Side-chain replacements in a nanobody designed against a Bacillaceae SLAP domain-containing protein

The starting design was a 112-residue nanobody (VHH) modelled against a SLAP domain-containing protein from Bacillaceae, possibly just one domain of it.

Target sequence: MQQLQFEASWQKSLSAKDRDLIETIFNETRYSGDFPVVFSSIREAINYKKDLLITVLVHNFSSSPLTFENIRLVYLNGQDVLADYTFTLPALIIPPYTSMPWTLIFPEGSYTAATSPLKGRLEIHD

Starting nanobody: EVQLVESGGGLVQAGGSLRLSCVASGIFVESAIIAWYRQPPGNERDWVATISEYGIDYADSVKGRFTVSRDNAKNTLYLQMNSLEPEDTATYYCWDLFERIWGQGTLVTVSS

The two are predicted to dock like this:
Amino acid sequence: MQQLQFEASWQKSLSAKDRDLIETIFNETRYSGDFPVVFSSIREAINYKKDLLITVLVHNFSSSPLTFENIRLVYLNGQDVLADYTFTLPALIIPPYTSMPWTLIFPEGSYTAATSPLKGRLEIHD
Amino acid sequence: EVQLVESGGGLVQAGGSLRLSCVASGIFVESAIIAWYRQPPGNERDWVATISEYGIDYADSVKGRFTVSRDNAKNTLYLQMNSLEPEDTATYYCWDLFERIWGQGTLVTVSS
């Protein structure tokens, strides 16, 4: 039912070990029924430029294609907002009932480096 | 700014060796997924190898001849190319998967 797919550059560039990790995360994910779009964490890093890179598996549990055009993403720990940024990602087109990995880049000033990075969750906010 | 800068290309005789470098700025190569690609004259970019913190993979056409390594202190990747063949002639590029950026490329020419 739910399918795992990779955008073209991910399909070409992933190592076998990175693909296995993502497949494991996909196979462990269960749809709760609460939200049509859900994010599973894969990794988090801060680069030299002080941008926060959050790599996630983006799950589209809906019957409609998912695209990102001016979509606000908020990274939360409880009620605490750790990151907040609006994304336009033209290369990321997620078919119905499909999960795809992606790296979201939060520029310096759009996040707080206060807590454990992988304990938060991403949400789409209006 | 995030940049990848390739170097080490040149003219080499068939059977020879070259070592290419990919110097990164703005990212940490240790935690990135970076691939080497090559573009033969008049052709598309072909995948050559990928390195990440979890492993290294090679295209079948270069296995046993090419080796990728990483020097985290210099924030640099290397592509050691041995037993070069005329078919290895191409412009070689680094690609950072997460940042979605290419380097400028370095030309390798393998003569008979």
């Amino acid at each position: 039912m739910q399918q795992l797919q990779f955008e073209a550059s991910w399909q070409k560039s992933l190592s076998a070990k990175d693909r296995d990790l993502i497949e494991t995360i996909f196979n462990e994910t269960r749809y709760s029924g609460d939200f049509p779009v859900v994010f599973s964490s894969i990794r988090e890093a801060i680069n030299y430029k002080k941008d926060l890179l959050i790599t996630v598996l983006v799950h589209n549990f809906s019957s409609s294609p998912l695209t990102f055009e001016n979509i606000r993403l908020v990274y939360l720990n409880g009620q605490d907002v750790l990151a907040d940024y609006t994304f336009t990602l033209p290369a990321l087109i997620i078919p119905p009932y499909t999960s795809m990995p992606w790296t979201l880049i939060f520029p310096e000033g759009s996040y707080t480096a206060a807590t454990s990075p992988l304990k938060g969750r991403l949400e789409i906010h209006d | 700014e995030v940049q990848l800068v390739e170097s080490g290309g040149g003219l080499v005789q068939a059977g020879g060796s070259l070592r290419l470098s990919c110097v990164a700025s703005g990212i940490f190569v240790e935690s990135a997924i970076i691939a080497w690609y090559r573009q033969p004259p008049g052709n598309e970019r072909d995948w050559v190898a990928t390195i990440s913190e979890y492993g290294i993979d090679y295209a079948d056409s270069v296995k046993g001849r090419f080796t990728v390594s990483r020097d985290n202190a210099k924030n640099t990747l290397y592509l050691q190319m041995n037993s070069l063949e005329p078919e290895d002639t191409a412009t070689y590029y680094c690609w950072d998967l997460f940042e979605r950026i290419w380097g400028q490329g370095t030309l390798v020419t393998v003569s008979s």

Every structure and every effect on binding described here came from computer prediction, and none was measured. Residues are numbered sequentially along each chain, without an antibody numbering scheme.

The nanobody sat across a largely helical stretch of the target and the neighbouring strands. In CDR3, Trp95 and Leu97 covered the patch formed by target Ser9, Trp10 and Ser13, while Phe98 lay against target Trp10, Arg43 and Thr103. Binder Glu99 hydrogen-bonded to target Asn47, and binder Arg100 formed a salt bridge with target Glu7. Framework Tyr37 and CDR2 Thr50 both hydrogen-bonded to target Ser13. Further along CDR2, Ser52, Tyr54 and Asp57 lined target residues 15 to 18, and Glu53 paired with target Arg43. In CDR1, Gly26 and Phe28 met target Asn47 and Tyr48, and Ile33 rested on target Asp18.

Each round made replacements in the best design so far, called the template, and was compared with it.

1. A35L+Y54W was assessed for binding to the target and was predicted to bind far less strongly than the template. Binder Ala35 had only grazed target Ser13, and binder Tyr54 had rested on target Lys17. The variant could not be placed reliably, so its contacts were unknown. Both replacements added bulk, which made crowding plausible, but neither could be blamed individually.

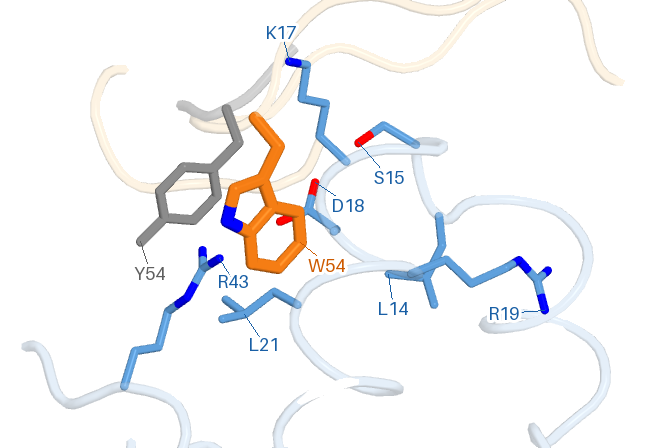
Y54W, with the variant laid onto the earlier design's pose, showing the old side chain in gray, the new one in orange and target residues including Lys17, Asp18 and Leu21 in blue. Only one of the repeated predictions is pictured each time, with dashes for its possible hydrogen bonds; the text counts only contacts that most of the models share.

2. The I27F+F28Y variant probably bound less strongly, according to the prediction. Binder Phe27 stayed at the fringe of target Asn47 and Tyr48, as isoleucine had, so the ring added no real contact. Binder Tyr28 kept the packing against target Tyr48 but lost the contact that Phe28 had made with target Asn47. The pair may have seated CDR1 less snugly.

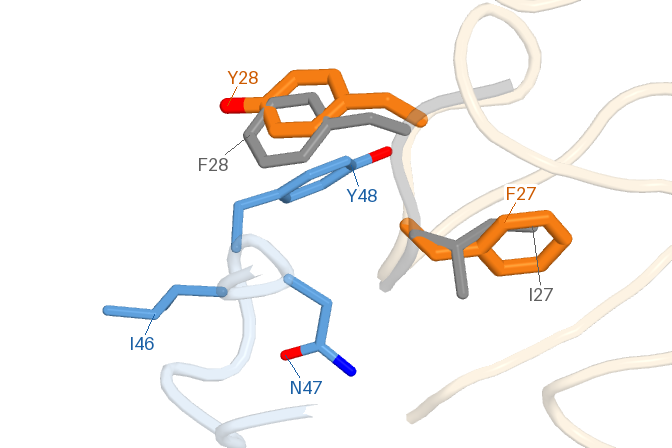
I27F+F28Y beside target Ile46, Asn47 and Tyr48.

3. After D57V+L97D, the predicted affinity was much lower. Binder Asp57 had touched target Ser15 and hydrogen-bonded to the backbone of target Ala16, while binder Leu97 had covered target Ser9, Trp10 and Ser13. No dependable complex emerged. A valine side chain cannot make that hydrogen bond, and burying aspartate in place of leucine is costly, so either replacement could have done the damage.

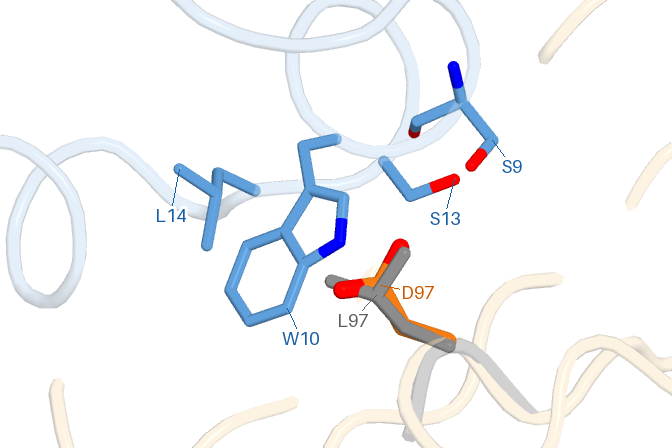
L97D, with the variant laid onto the earlier design's pose, near target Ser9, Trp10, Ser13 and Leu14.

4. In the presence of Y54L, modelled binding appeared enhanced. Binder Tyr54 had contacted only target Lys17, whereas Leu54 lay against both Lys17 and Asp18. Even charged residues offer methylene groups for packing, and a branched aliphatic side chain probably fitted this helical surface better than a long, flat ring. This variant became the template.

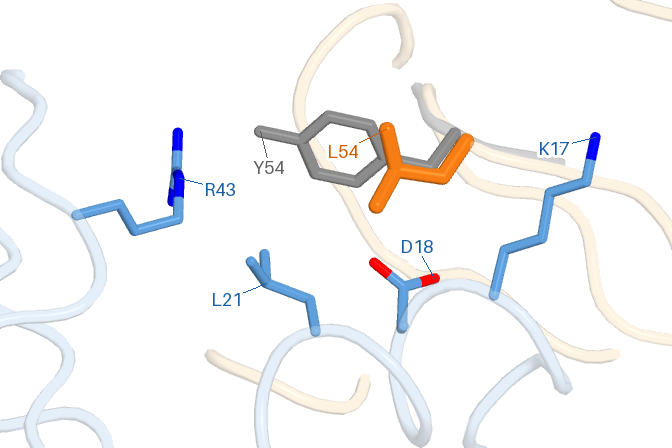
Y54L among target Lys17, Asp18, Leu21 and Arg43.

5. When S52T was assessed, it was predicted to bind far less strongly than the new template. Binder Thr52 kept serine's hydrogen bond to target Asp18 and also pressed against that residue. Elsewhere, binder Gly26 gained a backbone hydrogen bond to target Asn47, but binder Thr50 and Leu97 lost their packing against target Ser15 and Leu14, respectively. The extra methyl group may have acted as a wedge in a tight spot.

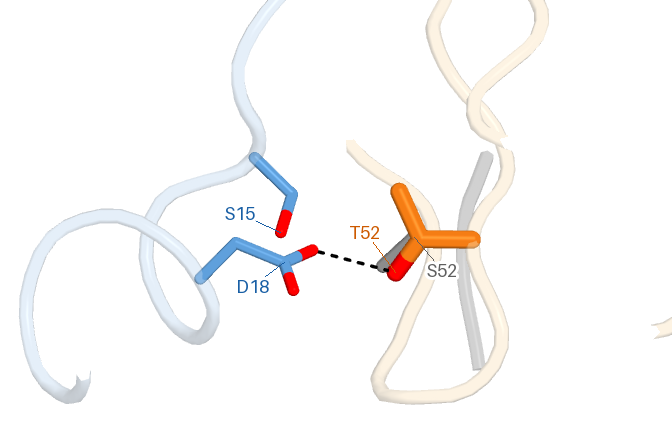
S52T next to target Ser15 and Asp18.

6. The S52D variant was expected to bind much less strongly. Binder Asp52 hydrogen-bonded to target Ser15 instead of Asp18, and its negative charge now sat close to that target aspartate. Binder Ile33, Thr50 and Trp95 also lost contacts. Exchanging a hydrogen-bond donor for a repelling carboxylate probably unsettled the surrounding interface.

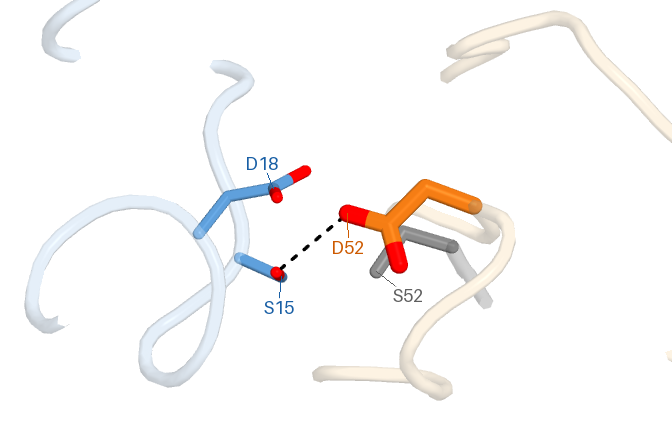
S52D next to target Ser15 and Asp18.

7. After I33N+S52D, the computed affinity was lower. Binder Asp52 again faced the like charge of target Asp18, while Asn33 traded isoleucine's packing on that residue for a hydrogen bond to the backbone of target Ser13. The drop was smaller than with S52D alone, so Asn33 may have partly compensated. That did not show whether it would help alongside the original Ser52.

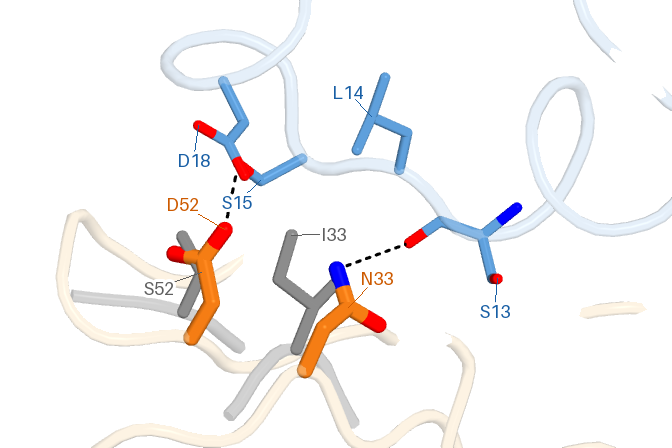
I33N+S52D with target Ser13, Leu14, Ser15 and Asp18.

8. With G26M+T50H present, predicted binding appeared greatly diminished. Binder Gly26 had shared a main-chain hydrogen bond with target Tyr48, and binder Thr50 had fitted against target Ser13 and Ser15 while bonding to the Ser13 backbone. The variant had no trustworthy placement. Histidine may have been too large for the site, or methionine may have disfavoured a loop shape that glycine allowed.

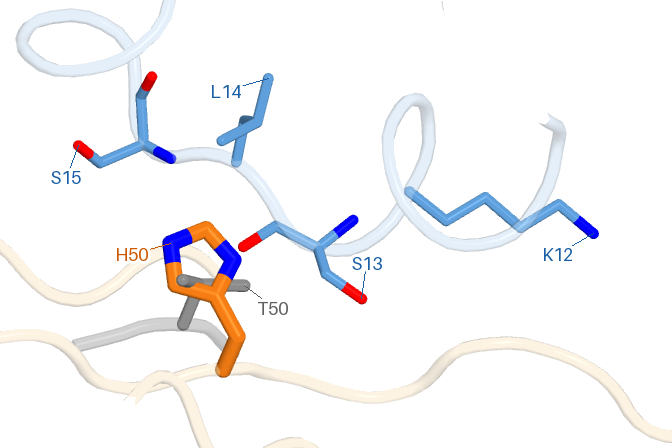
T50H beside target Lys12, Ser13, Leu14 and Ser15.

9. On assessment, F28Y+S31E was predicted to bind more strongly than the template. Binder Tyr28 lay against both target Asn47 and Tyr48, as phenylalanine had. Binder Ser31 only brushed target Arg43 in this template, whereas Glu31 made a backbone hydrogen bond with it. An acid near arginine may also have been electrostatically favourable, although no salt bridge appeared between them. Neither replacement was tested alone, and both joined Y54L in the template.

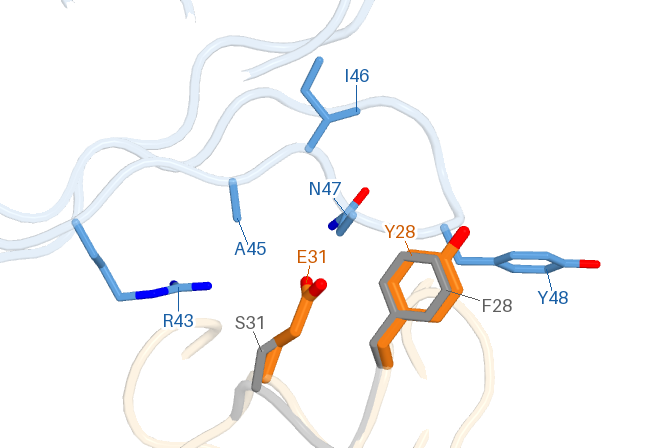
F28Y+S31E near target Arg43, Asn47 and Tyr48.

10. The I27V+L97T variant probably bound far less strongly, going by the prediction. Binder position 27 remained peripheral. Binder Leu97 had spanned target Ser9, Trp10, Ser13 and Leu14, but Thr97 packed only against Trp10 and hydrogen-bonded to Ser13. Meanwhile, binder Tyr37 and Trp95 lost their own bonds to that serine, and binder Gly26 lost one to target Lys49. The new polar contact apparently could not repay these losses.

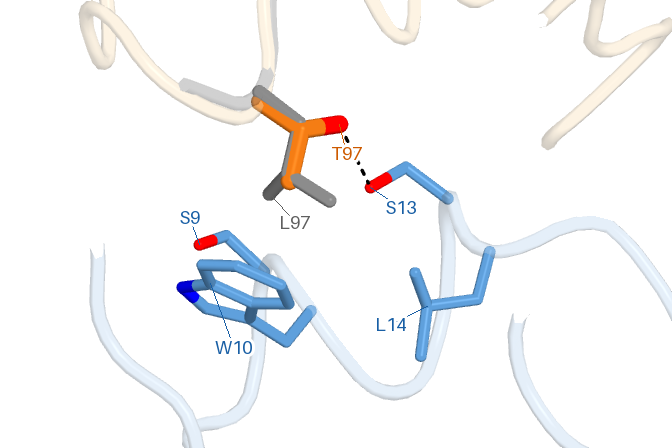
L97T against target Ser9, Trp10, Ser13 and Leu14.

11. After S52G+L54N, the modelled affinity was lower. Binder Gly52 had no hydroxyl to offer target Asp18. Binder Leu54, which by now reached target Leu21 as well as Lys17 and Asp18, gave way to an asparagine that packed only against Lys17 and formed hydrogen bonds with target Ser15 and Asp18. Binder Glu53 also came close to the like charge of target Asp18. Surface hydrogen bonds compete with water, which may have made them a poor exchange for nonpolar packing.

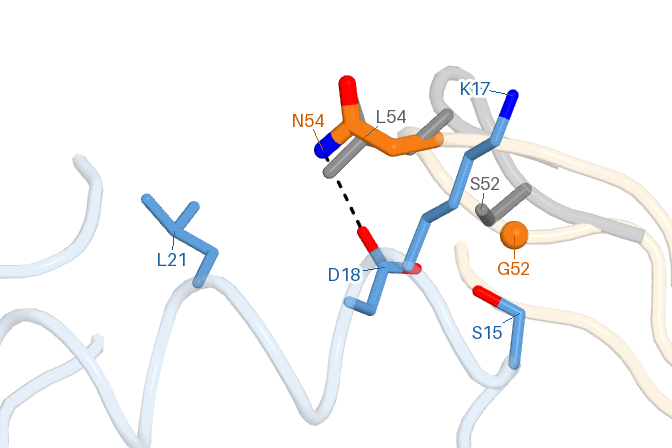
S52G+L54N with target Ser15, Lys17, Asp18 and Leu21.

12. In the presence of L54Y+L97Y, computed binding appeared sharply diminished. Both binder leucines had fitted broadly against the target's helical stretch, and with tyrosines there the complex could not be modelled with confidence. L54Y reversed the gain of round 4, and Tyr97 may also have been too bulky for the patch around target Trp10.

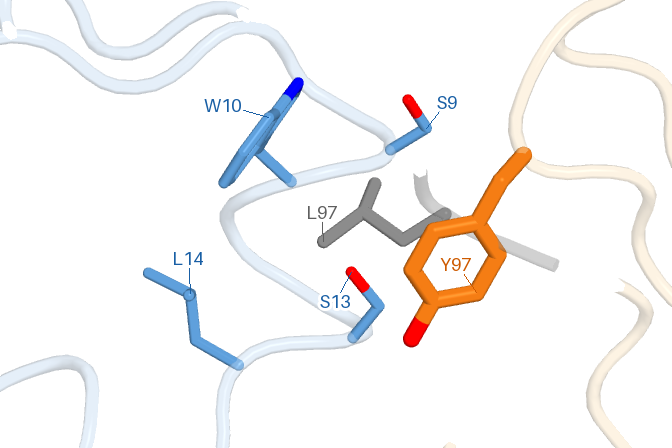
L97Y near target Ser9, Trp10, Ser13 and Leu14.

13. I33V, when assessed, was predicted to bind about as strongly as the template. Binder Ile33 had leaned on target Asp18, while the shorter valine only skimmed target Ser13 and Asp18. That packing therefore seemed to contribute little by itself. The template kept Ile33.

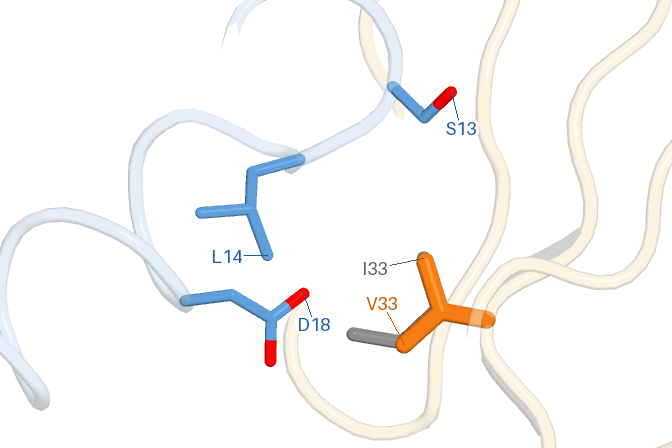
I33V beside target Ser13, Leu14 and Asp18.

14. The E31T+L54T variant was expected to bind far less strongly. Binder Thr31 preserved the backbone hydrogen bond with target Arg43 but carried no charge. Binder Thr54 still touched target Lys17 and made hydrogen bonds with Lys17 and Asp18, yet no longer packed against Asp18 or Leu21. Binder Ile33, Thr50 and Leu97 lost packing too. As in round 11, a polar residue seemed a poor substitute for Leu54, though a second replacement again clouded the cause.

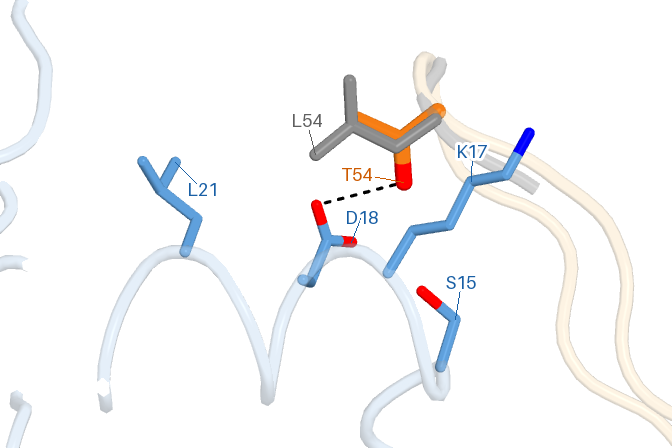
L54T among target Ser15, Lys17, Asp18 and Leu21.

15. After S52T, this time in the template carrying Tyr28 and Glu31, the predicted affinity was much lower. Binder Thr52 again bonded to and pressed on target Asp18, and binder Thr50 again came away from target Ser15. Binder Ile33 also lost its contact with target Asp18. The same result in a second background strengthened the inference that this site had little room for a branched side chain.

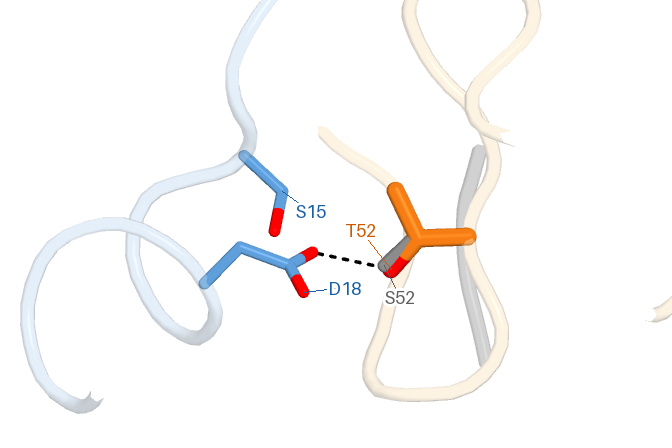
S52T with target Ser15 and Asp18.

16. With V29L present, modelled binding appeared essentially unaffected. Neither side chain at binder position 29 made a lasting contact with the target. Nearby, binder Glu31 gained a salt bridge with target Arg43, while binder Gly26 lost its main-chain bond to target Lys49, and these changes may have cancelled out. Val29 was retained.

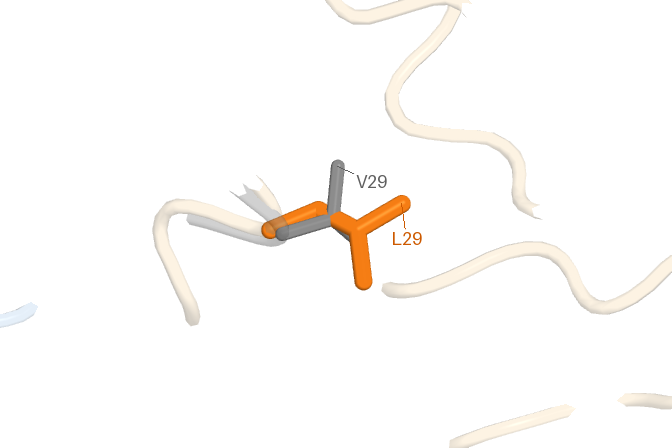
V29L, with no target residue close enough to be drawn.

17. E31D was assessed and predicted to bind about as strongly as the template. Binder Asp31 kept both the negative charge and the backbone hydrogen bond with target Arg43, so the length of the acid seemed to matter little. Glu31 stayed in the template.

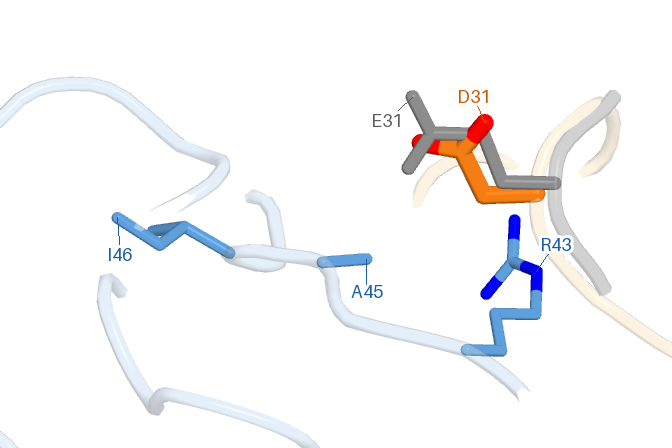
E31D near target Arg43, Ala45 and Ile46.

18. The D57W variant probably bound far less strongly, as computed. Binder Asp57 had nestled against target Ser15 and hydrogen-bonded to the backbone of target Ala16, and with tryptophan no reliable arrangement was found. Carboxylates suit the exposed backbone amides at the start of a helix, so the large indole probably removed a useful acceptor and may also have crowded the site.

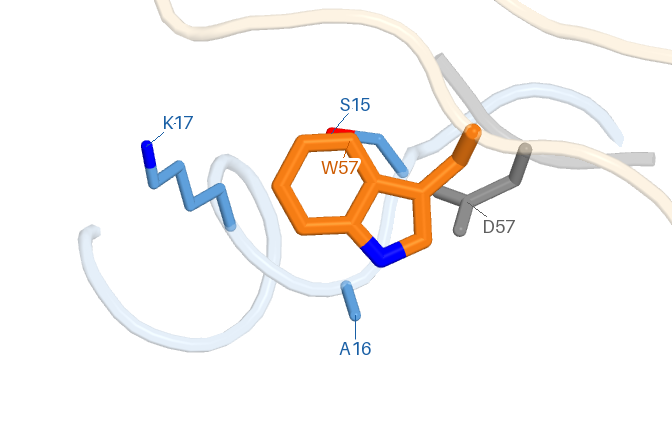
D57W beside target Ser15, Ala16 and Lys17.

The best design overall was the template from round 9, carrying F28Y+S31E+Y54L. It was predicted to bind more strongly than the starting nanobody, and its interface was modelled with confidence.

Final nanobody: EVQLVESGGGLVQAGGSLRLSCVASGIYVEEAIIAWYRQPPGNERDWVATISELGIDYADSVKGRFTVSRDNAKNTLYLQMNSLEPEDTATYYCWDLFERIWGQGTLVTVSS

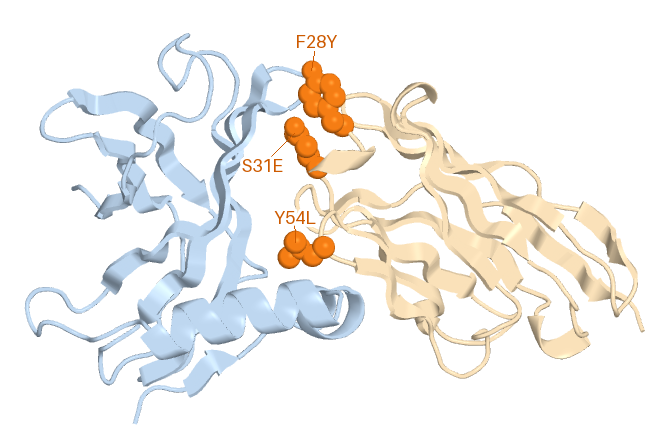
The whole final complex, with the target in pale blue, the binder in pale orange and the F28Y+S31E+Y54L side chains as orange spheres.

The predictions favoured a close fit along the target's helical stretch, with leucine at binder position 97 over target Ser9, Trp10, Ser13 and Leu14, and at binder position 54 over target Lys17, Asp18 and Leu21. Around these they favoured small polar binder residues: Ser52 for target Asp18, Thr50 for target Ser13 and Ser15, and Asp57 for the target Ala16 backbone. In CDR1, the preferred combination was Tyr28 against target Asn47 and Tyr48 with either acid at position 31 near target Arg43, while binder positions 29 and 33 tolerated conservative aliphatic replacements. Binder Tyr37, Trp95, Phe98, Glu99 and Arg100 also carried the interface but were never varied.

The clearest things to avoid, by these predictions, were branching or negative charge at binder position 52 and a bulky ring at 57. Polar or aromatic residues in place of the two leucines, and larger residues at binder positions 26, 35 and 50, also looked unfavourable, although most of that evidence came from paired replacements. New hydrogen bonds did not rescue variants that lost the packing along the target's helices.